Client: The target is a response regulator from Sphingobacteriaceae, possibly just one domain of it: MAKRILILDDDKDILYFCSIISEELGLEVETSNTTEDIVSQVQAKSPDIILLDNWMPGPGGLKSIALLKGDVRFKHIPIIFFSANNDFDKIAQNSQADVYLKKPFDVTELEQVILKQLNL

The starting design is a 71-residue minibinder: SRYVILIAITVRNIADPGGPDEQFFAPAILPSPDDAPEFIEEASRRVLDEHDEPYEVVDVVIMGLREISNR

Where do they meet?

Consultant: The binder's three strands cover a largely hydrophobic patch. Its Val4 and Leu6 rest on target Phe17, Phe25 on target Ile14, and Pro27 on target Asp13 and Tyr16. Binder Ala8 and Met63 meet the target's Pro104 loop, with Met63 also forming a backbone hydrogen bond to target Val107. At the rim, binder Arg66 pairs with target Glu111, and binder Ser69 hydrogen-bonds to target Glu24.

All structures and outcomes here are computed, not measured. Each variant carries replacements in the binder and is compared with the incumbent, the best design so far.

Client: What comes of p.Gln23Met with p.Asp52Glu?

Consultant: The pair is predicted to boost binding, and this variant becomes the incumbent. Gln23 only grazes target Pro104, whereas Met23, on the second strand, lies against both Pro104 and Lys103. A flexible nonpolar side chain plausibly suits the proline ring and lysine's hydrocarbon stem. Loop position 52 stays clear of the target, though neither replacement is tested alone.

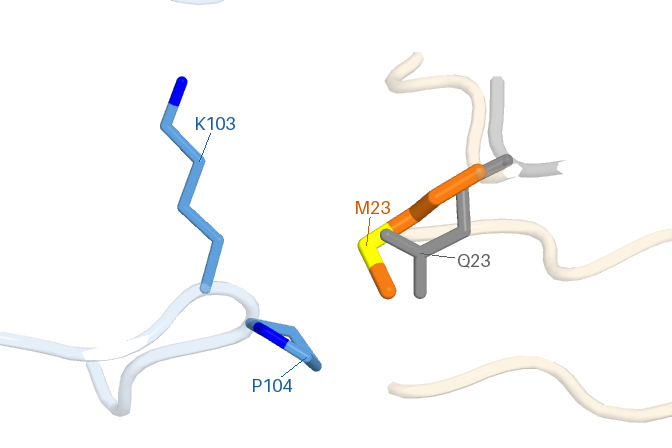
Binder p.Gln23Met beside target Lys103 and Pro104, with the old side chain gray, the new one orange and target residues blue. Here and below, any dashes link polar atoms that lie close in one sampled model; the text counts only contacts that most of the models share.

Client: And p.Ile29Leu with p.Arg66Lys?

Consultant: Predicted binding is about the same, so the incumbent stays. Leu29 loosens isoleucine's contact with target Tyr16. Lys66 loses arginine's hydrogen bond to target Thr108 but keeps the salt bridge to Glu111, suggesting that either positive side chain can serve.

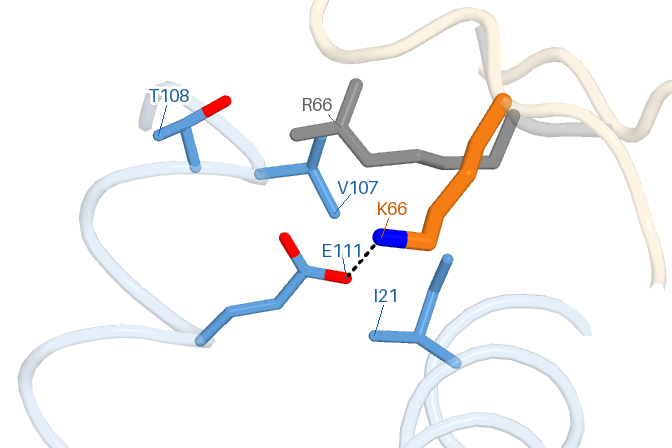
Binder p.Arg66Lys with target Ile21, Val107, Thr108 and Glu111.

Client: How about p.Ile5Asp, p.Met63Gln and p.Gly64Ala?

Consultant: The modelled interface deteriorates sharply, and all three are dropped. Gln63 merely brushes target Pro104 and Phe105, where methionine sits snugly, and the backbone bond to target Val107 disappears. Asp5 puts a charge near target Phe17, while Ala64 loses glycine's faint contacts. Added polarity beside a nonpolar patch is a likely cost.

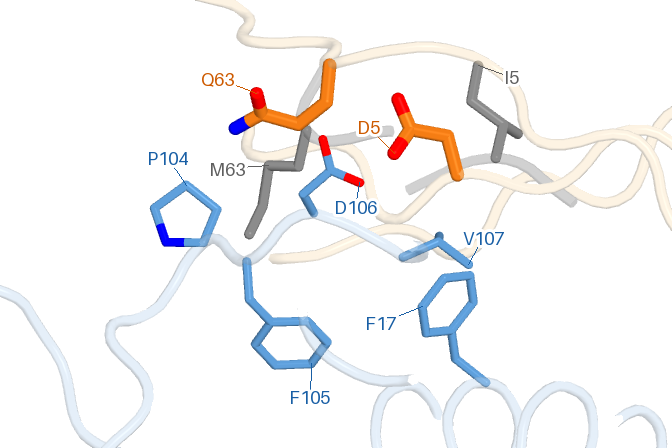
Binder p.Met63Gln and p.Ile5Asp near target Phe17 and Pro104 to Val107, with the old binder laid onto the new pose.

Client: Next come p.Asn13Leu, p.Pro27Ala and p.Val61Ile.

Consultant: This is a better predicted binder and the new incumbent, with all three carried forward. Ala27 gives up proline's contact with target Tyr16 but gains a backbone hydrogen bond to target Asp13. Unlike proline, alanine has an amide hydrogen to donate, which may explain the gain. Binder Leu13 makes no lasting contact, and Ile61 touches target Pro104 less than valine does. The credit belongs to the set.

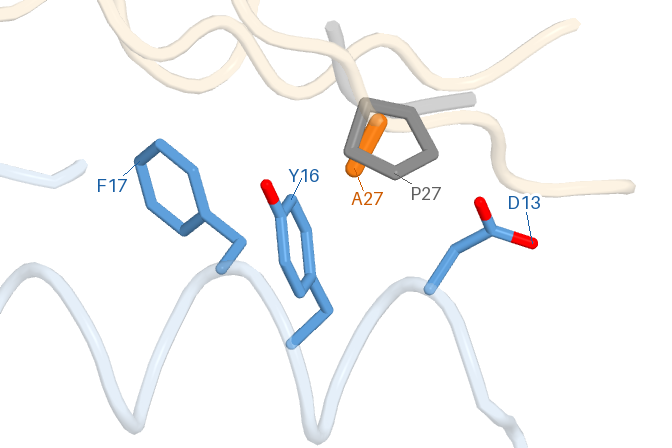
Binder p.Pro27Ala with target Asp13, Tyr16 and Phe17.

Client: What do p.Val47Thr, p.Glu50Ala and p.Arg71Gln do?

Consultant: They leave expected affinity essentially unchanged and are not kept. Positions 47 and 50 lie on the binder's helix, off the interface. Gln71 forfeits arginine's salt bridge to target Glu24, so that terminal pairing seems dispensable here.

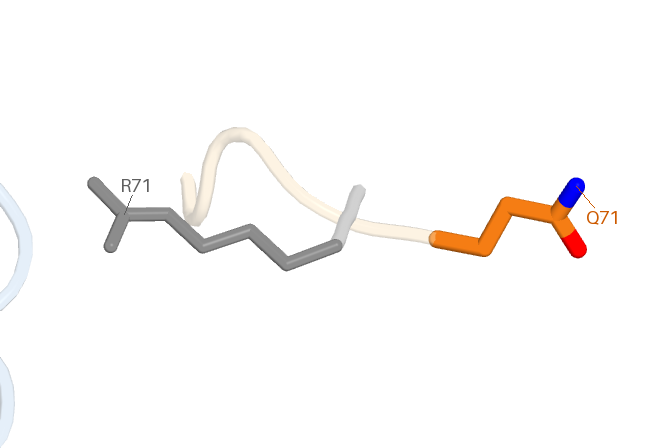
Binder p.Arg71Gln, with the old binder laid onto the new pose and no target residue close enough to draw.

Client: And p.Ala8Arg, p.Phe25Tyr and p.Ser69Ala?

Consultant: They are expected to reduce affinity, so the incumbent stands. Ala8 fits against target Pro104, which the long, charged arginine hardly reaches. Tyr25 loses phenylalanine's contact with target Lys103, and Ala69, lacking a hydroxyl, keeps only the backbone bond to target Glu24. Binder Met63 also loses its bond to target Val107. Any of these could contribute.

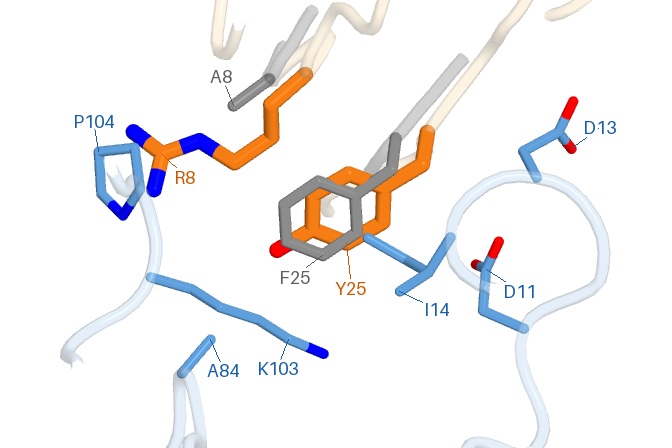
Binder p.Phe25Tyr and p.Ala8Arg with target Asp11, Ile14, Lys103 and Pro104.

Client: What about p.Phe25Ala, p.Ala26Lys and p.Ser69Ala?

Consultant: That gives a poorer predicted binder, which is set aside. Phe25 spans target Asp11, Ile14 and Lys103, but alanine reaches only Ile14, probably leaving the surface underfilled. Position 26 skims target Asp13 either way, and Ala69 again lacks the side-chain bond to target Glu24.

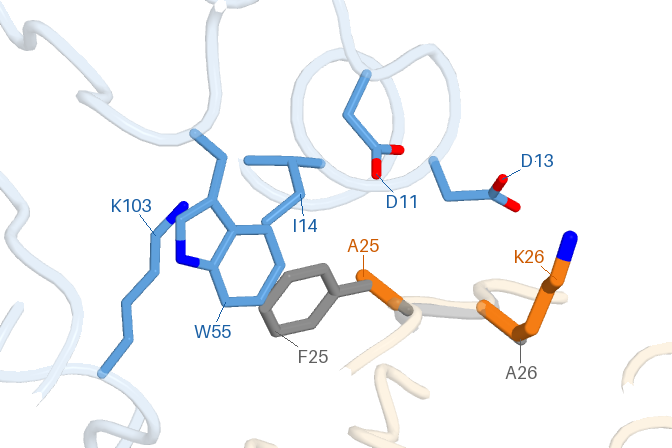
Binder p.Phe25Ala and p.Ala26Lys with target Asp11, Asp13, Ile14 and Lys103.

Client: Then p.Ala15Leu, p.Phe25Tyr and p.Ala27Ser?

Consultant: The modelled interface holds level, and the incumbent remains. Here Tyr25 retains phenylalanine's partners, so tyrosine can be accommodated. Ser27 keeps the backbone bond to target Asp13 and adds one through its hydroxyl, without evident benefit. Loop position 15 stays off the target.

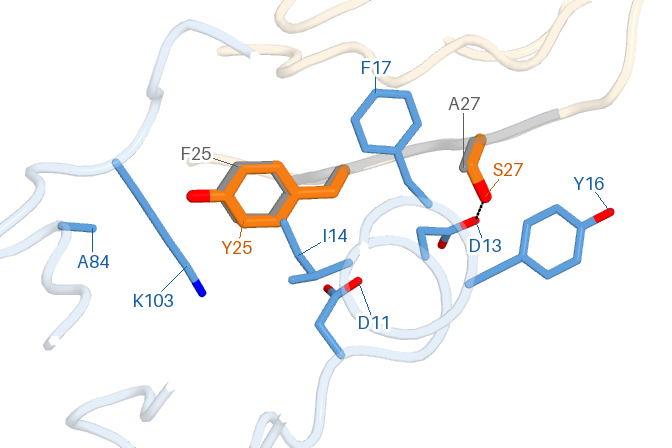
Binder p.Phe25Tyr and p.Ala27Ser with target Asp11, Asp13, Ile14 and Lys103.

Client: How do p.Ile61Asp and p.Gly64Ala fare?

Consultant: They are predicted to diminish binding and are discarded. Asp61 brings a charge to the edge of target Pro104. Ala64 presses on target Phe17 and Val107, which glycine scarcely touches, while binder Met63 loses its backbone bond and binder Arg66 leaves target Ile21 and Thr108. The added methyl may wedge the third strand away, although the aspartate could also be responsible.

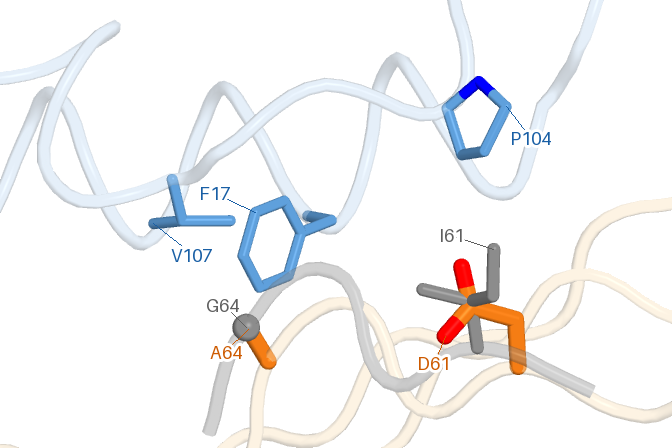
Binder p.Gly64Ala and p.Ile61Asp with target Phe17, Pro104 and Val107.

Client: And p.Ala8Val, p.Ile68Met and p.Arg71Ala?

Consultant: Expected affinity is greatly reduced, so none is kept. Val8 still meets target Pro104, and Met68 still meets target Ile20. Ala71 loses the salt bridge to target Glu24, but glutamine loses it too without apparent cost. The contacts do not explain so large a drop.

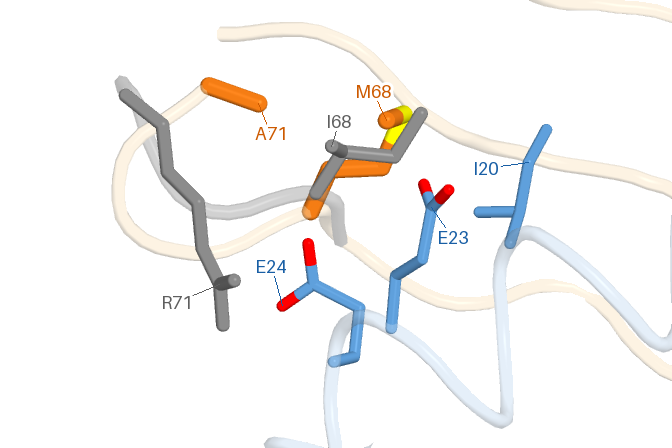
Binder p.Ile68Met and p.Arg71Ala with target Ile20, Glu23 and Glu24.

Client: What of p.Val4Met, p.Ile5Gln and p.Phe25Tyr?

Consultant: The modelled interface deteriorates, leaving the incumbent in place. Met4 adds target Tyr16 to valine's partners, Gln5 remains marginal to target Phe17, and Tyr25 keeps its contacts. Binder Arg66 loses its bond to target Thr108. The cause is unclear, though replacing two beta-branched residues might unsettle the first strand.

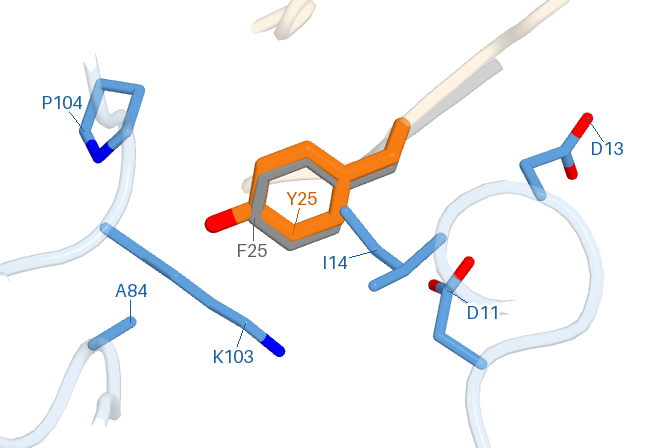
Binder p.Phe25Tyr with target Asp11, Ile14, Lys103 and Pro104.

Client: And p.Ala36Val with p.Glu41Arg?

Consultant: Predicted binding hardly moves, and neither is adopted. Both sit on the binder's helix without steady target contact, presumably why even a charge reversal passes unnoticed.

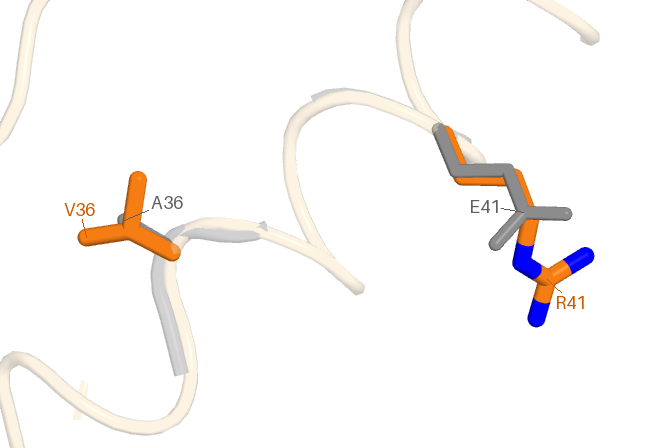
Binder p.Ala36Val and p.Glu41Arg, with no target residue close enough to draw.

Client: What happens with p.Phe25Trp and p.Ala27Asn?

Consultant: The result is a far poorer predicted binder, and the incumbent stays. Locally, contacts grow: Trp25 extends to target Asp13, while Asn27 adds a side-chain bond to Asp13 and touches target Tyr16. Yet binder Met23 leaves target Pro104, and the bonds to target Val107 and Thr108 vanish. Extra bulk on the second strand may tilt the sheet off those anchors.

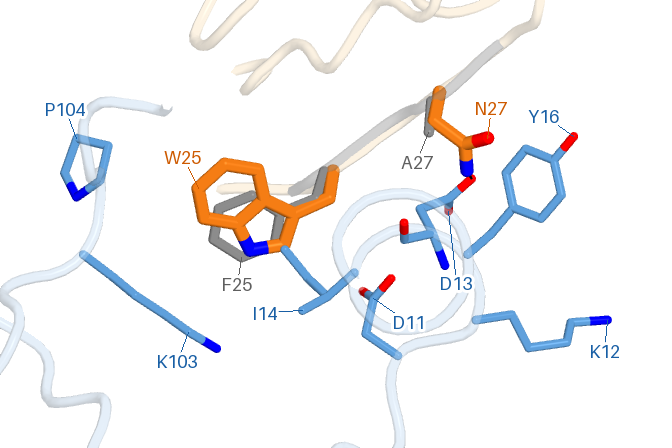
Binder p.Phe25Trp and p.Ala27Asn with target Asp11, Asp13, Ile14, Tyr16 and Lys103.

Client: How about p.Leu6Arg, p.Met23Tyr and p.Gly64Ala?

Consultant: They are predicted to diminish binding severely and are rejected. The variant has no reliable modelled placement, so its contacts cannot be read. In the incumbent, Leu6 nestles against target Ile14 and Phe17, where a buried charge would probably be costly. The larger residues at 23 and 64 may add to the problem.

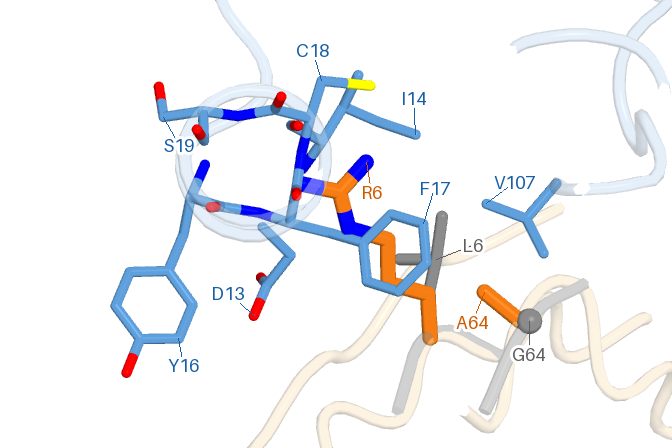
Binder p.Leu6Arg and p.Gly64Ala near target Ile14, Phe17 and Val107, with the variant laid onto the earlier design's pose.

Client: Next, p.Ile7Val, p.Glu42Asp and p.Glu50Gly?

Consultant: This is a comparable predicted binder and does not displace the incumbent. Neither strand position 7 nor the two helix positions engage the target, before or after.

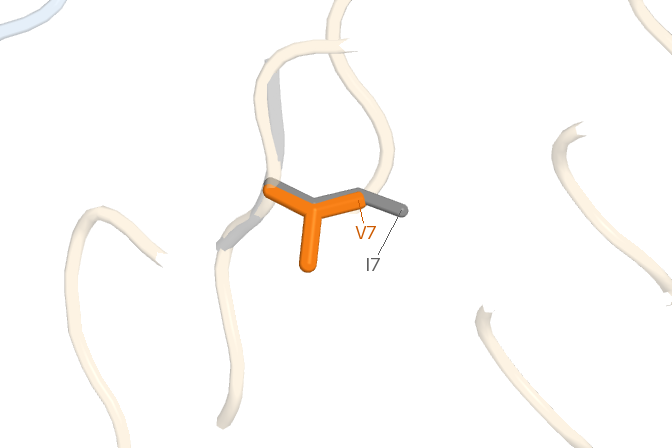
Binder p.Ile7Val, with no target residue close enough to draw.

Client: And p.Val4Ile, p.Ala27Thr and p.Pro37Glu?

Consultant: Expected affinity stays much the same, so they are not retained. Ile4 and Thr27 each add contact with target Tyr16 while preserving the existing interactions, and Glu37 lies off the interface. Modest branched side chains seem to fit at 4 and 27, but covering more of Tyr16 brings no evident reward.

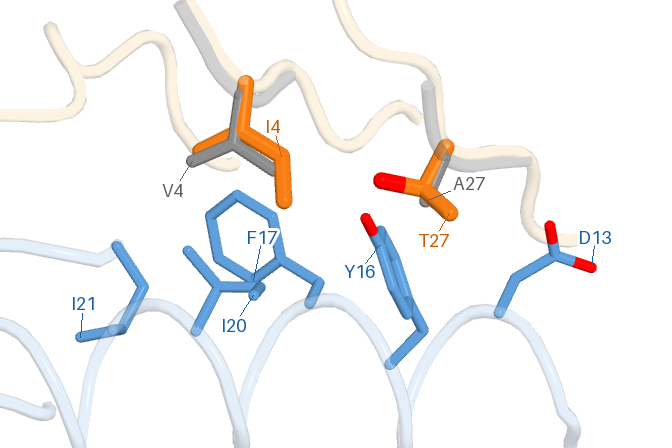
Binder p.Val4Ile and p.Ala27Thr with target Asp13, Tyr16, Phe17 and Ile20.

Client: What about p.Val11Thr with p.His51Leu?

Consultant: The modelled interface is about as good as before, and the incumbent continues. Binder positions 11, on the first strand, and 51, in a loop, have no persistent target contact in either form.

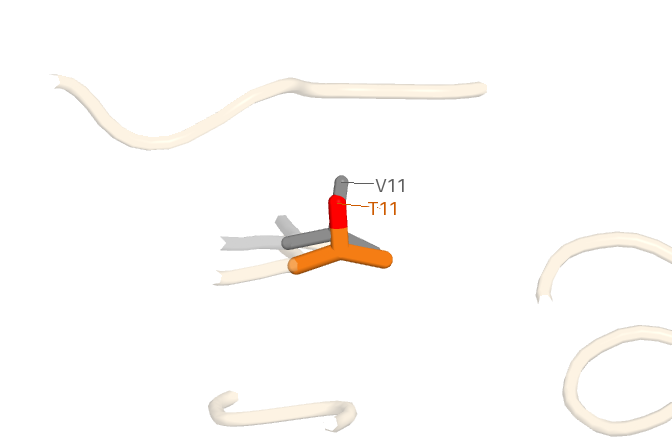
Binder p.Val11Thr, with no target residue close enough to draw.

Client: And p.Gly64Ile with p.Ser69Asn?

Consultant: These are expected to reduce affinity and are dropped. Ile64 pushes against target Phe17 and Val107, while binder Met63 loses its backbone bond and binder Leu6 leaves target Ile14, again suggesting little room at 64. Asn69 also lacks serine's side-chain bond to target Glu24, so the blame cannot be separated.

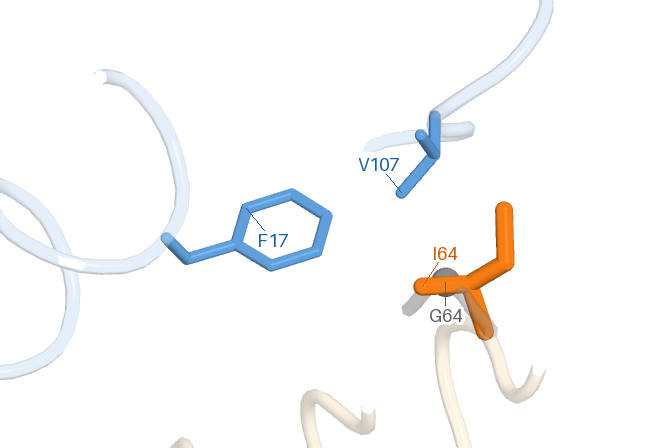
Binder p.Gly64Ile with target Phe17 and Val107.

Client: What do p.Phe25Met and p.Arg71Tyr give?

Consultant: A much poorer predicted binder, so the incumbent holds. Met25 keeps target Asp11 and Ile14 but loses Lys103, perhaps for want of a broad ring. Tyr71 trades the salt bridge to target Glu24 for contact with target Ile20 and a hydrogen bond to target Glu23, and binder Arg66 loses target Thr108. Either replacement could drive the decline.

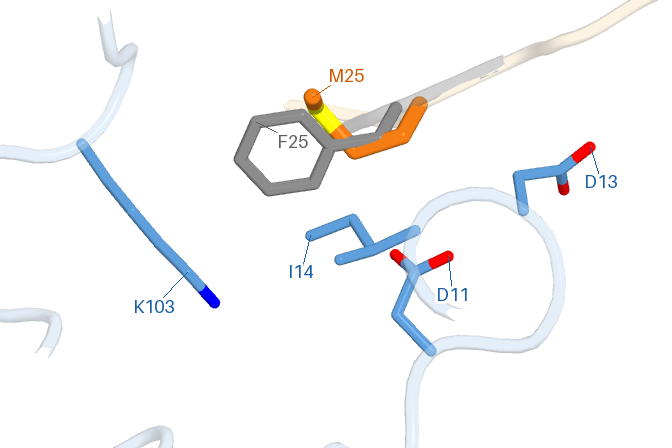
Binder p.Phe25Met with target Asp11, Asp13, Ile14 and Lys103.

Client: Which design is best overall?

Consultant: The one carrying p.Asn13Leu, p.Gln23Met, p.Pro27Ala, p.Asp52Glu and p.Val61Ile. It is a far better predicted binder than the start, with a confidently modelled interface: SRYVILIAITVRLIADPGGPDEMFFAAAILPSPDDAPEFIEEASRRVLDEHEEPYEVVDVIIMGLREISNR

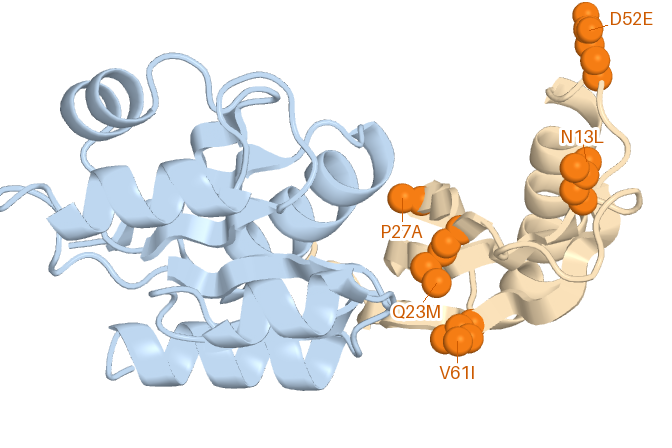
The final complex, target pale blue and binder pale orange, with side chains that differ from the start as orange spheres.

Client: So what does this target want from a binder?

Consultant: The predictions favor a close-fitting nonpolar sheet, though the replacements come in groups, so single-position preferences are inferences. Binder Val4 or Ile4, with Leu6, covers target Ile14, Phe17 and Ile20, helped by Ile68. Ala8, Met23 and Met63 surround target Pro104. Position 25 suits phenylalanine, sometimes tyrosine, across target Asp11, Ile14 and Lys103.

Backbone bonds appear to secure the edges: alanine, serine or threonine at 27 for target Asp13, and Met63 for target Val107, with glycine at 64 leaving room. At the acidic rim, the predictions favor arginine or lysine at 66 for target Glu111 and serine at 69 for target Glu24.

They disfavor charged or polar side chains on the hydrophobic patch, any side chain at 64, and added bulk that gains local contacts while losing those anchors. The replacements tried on the binder's helix make little predicted difference.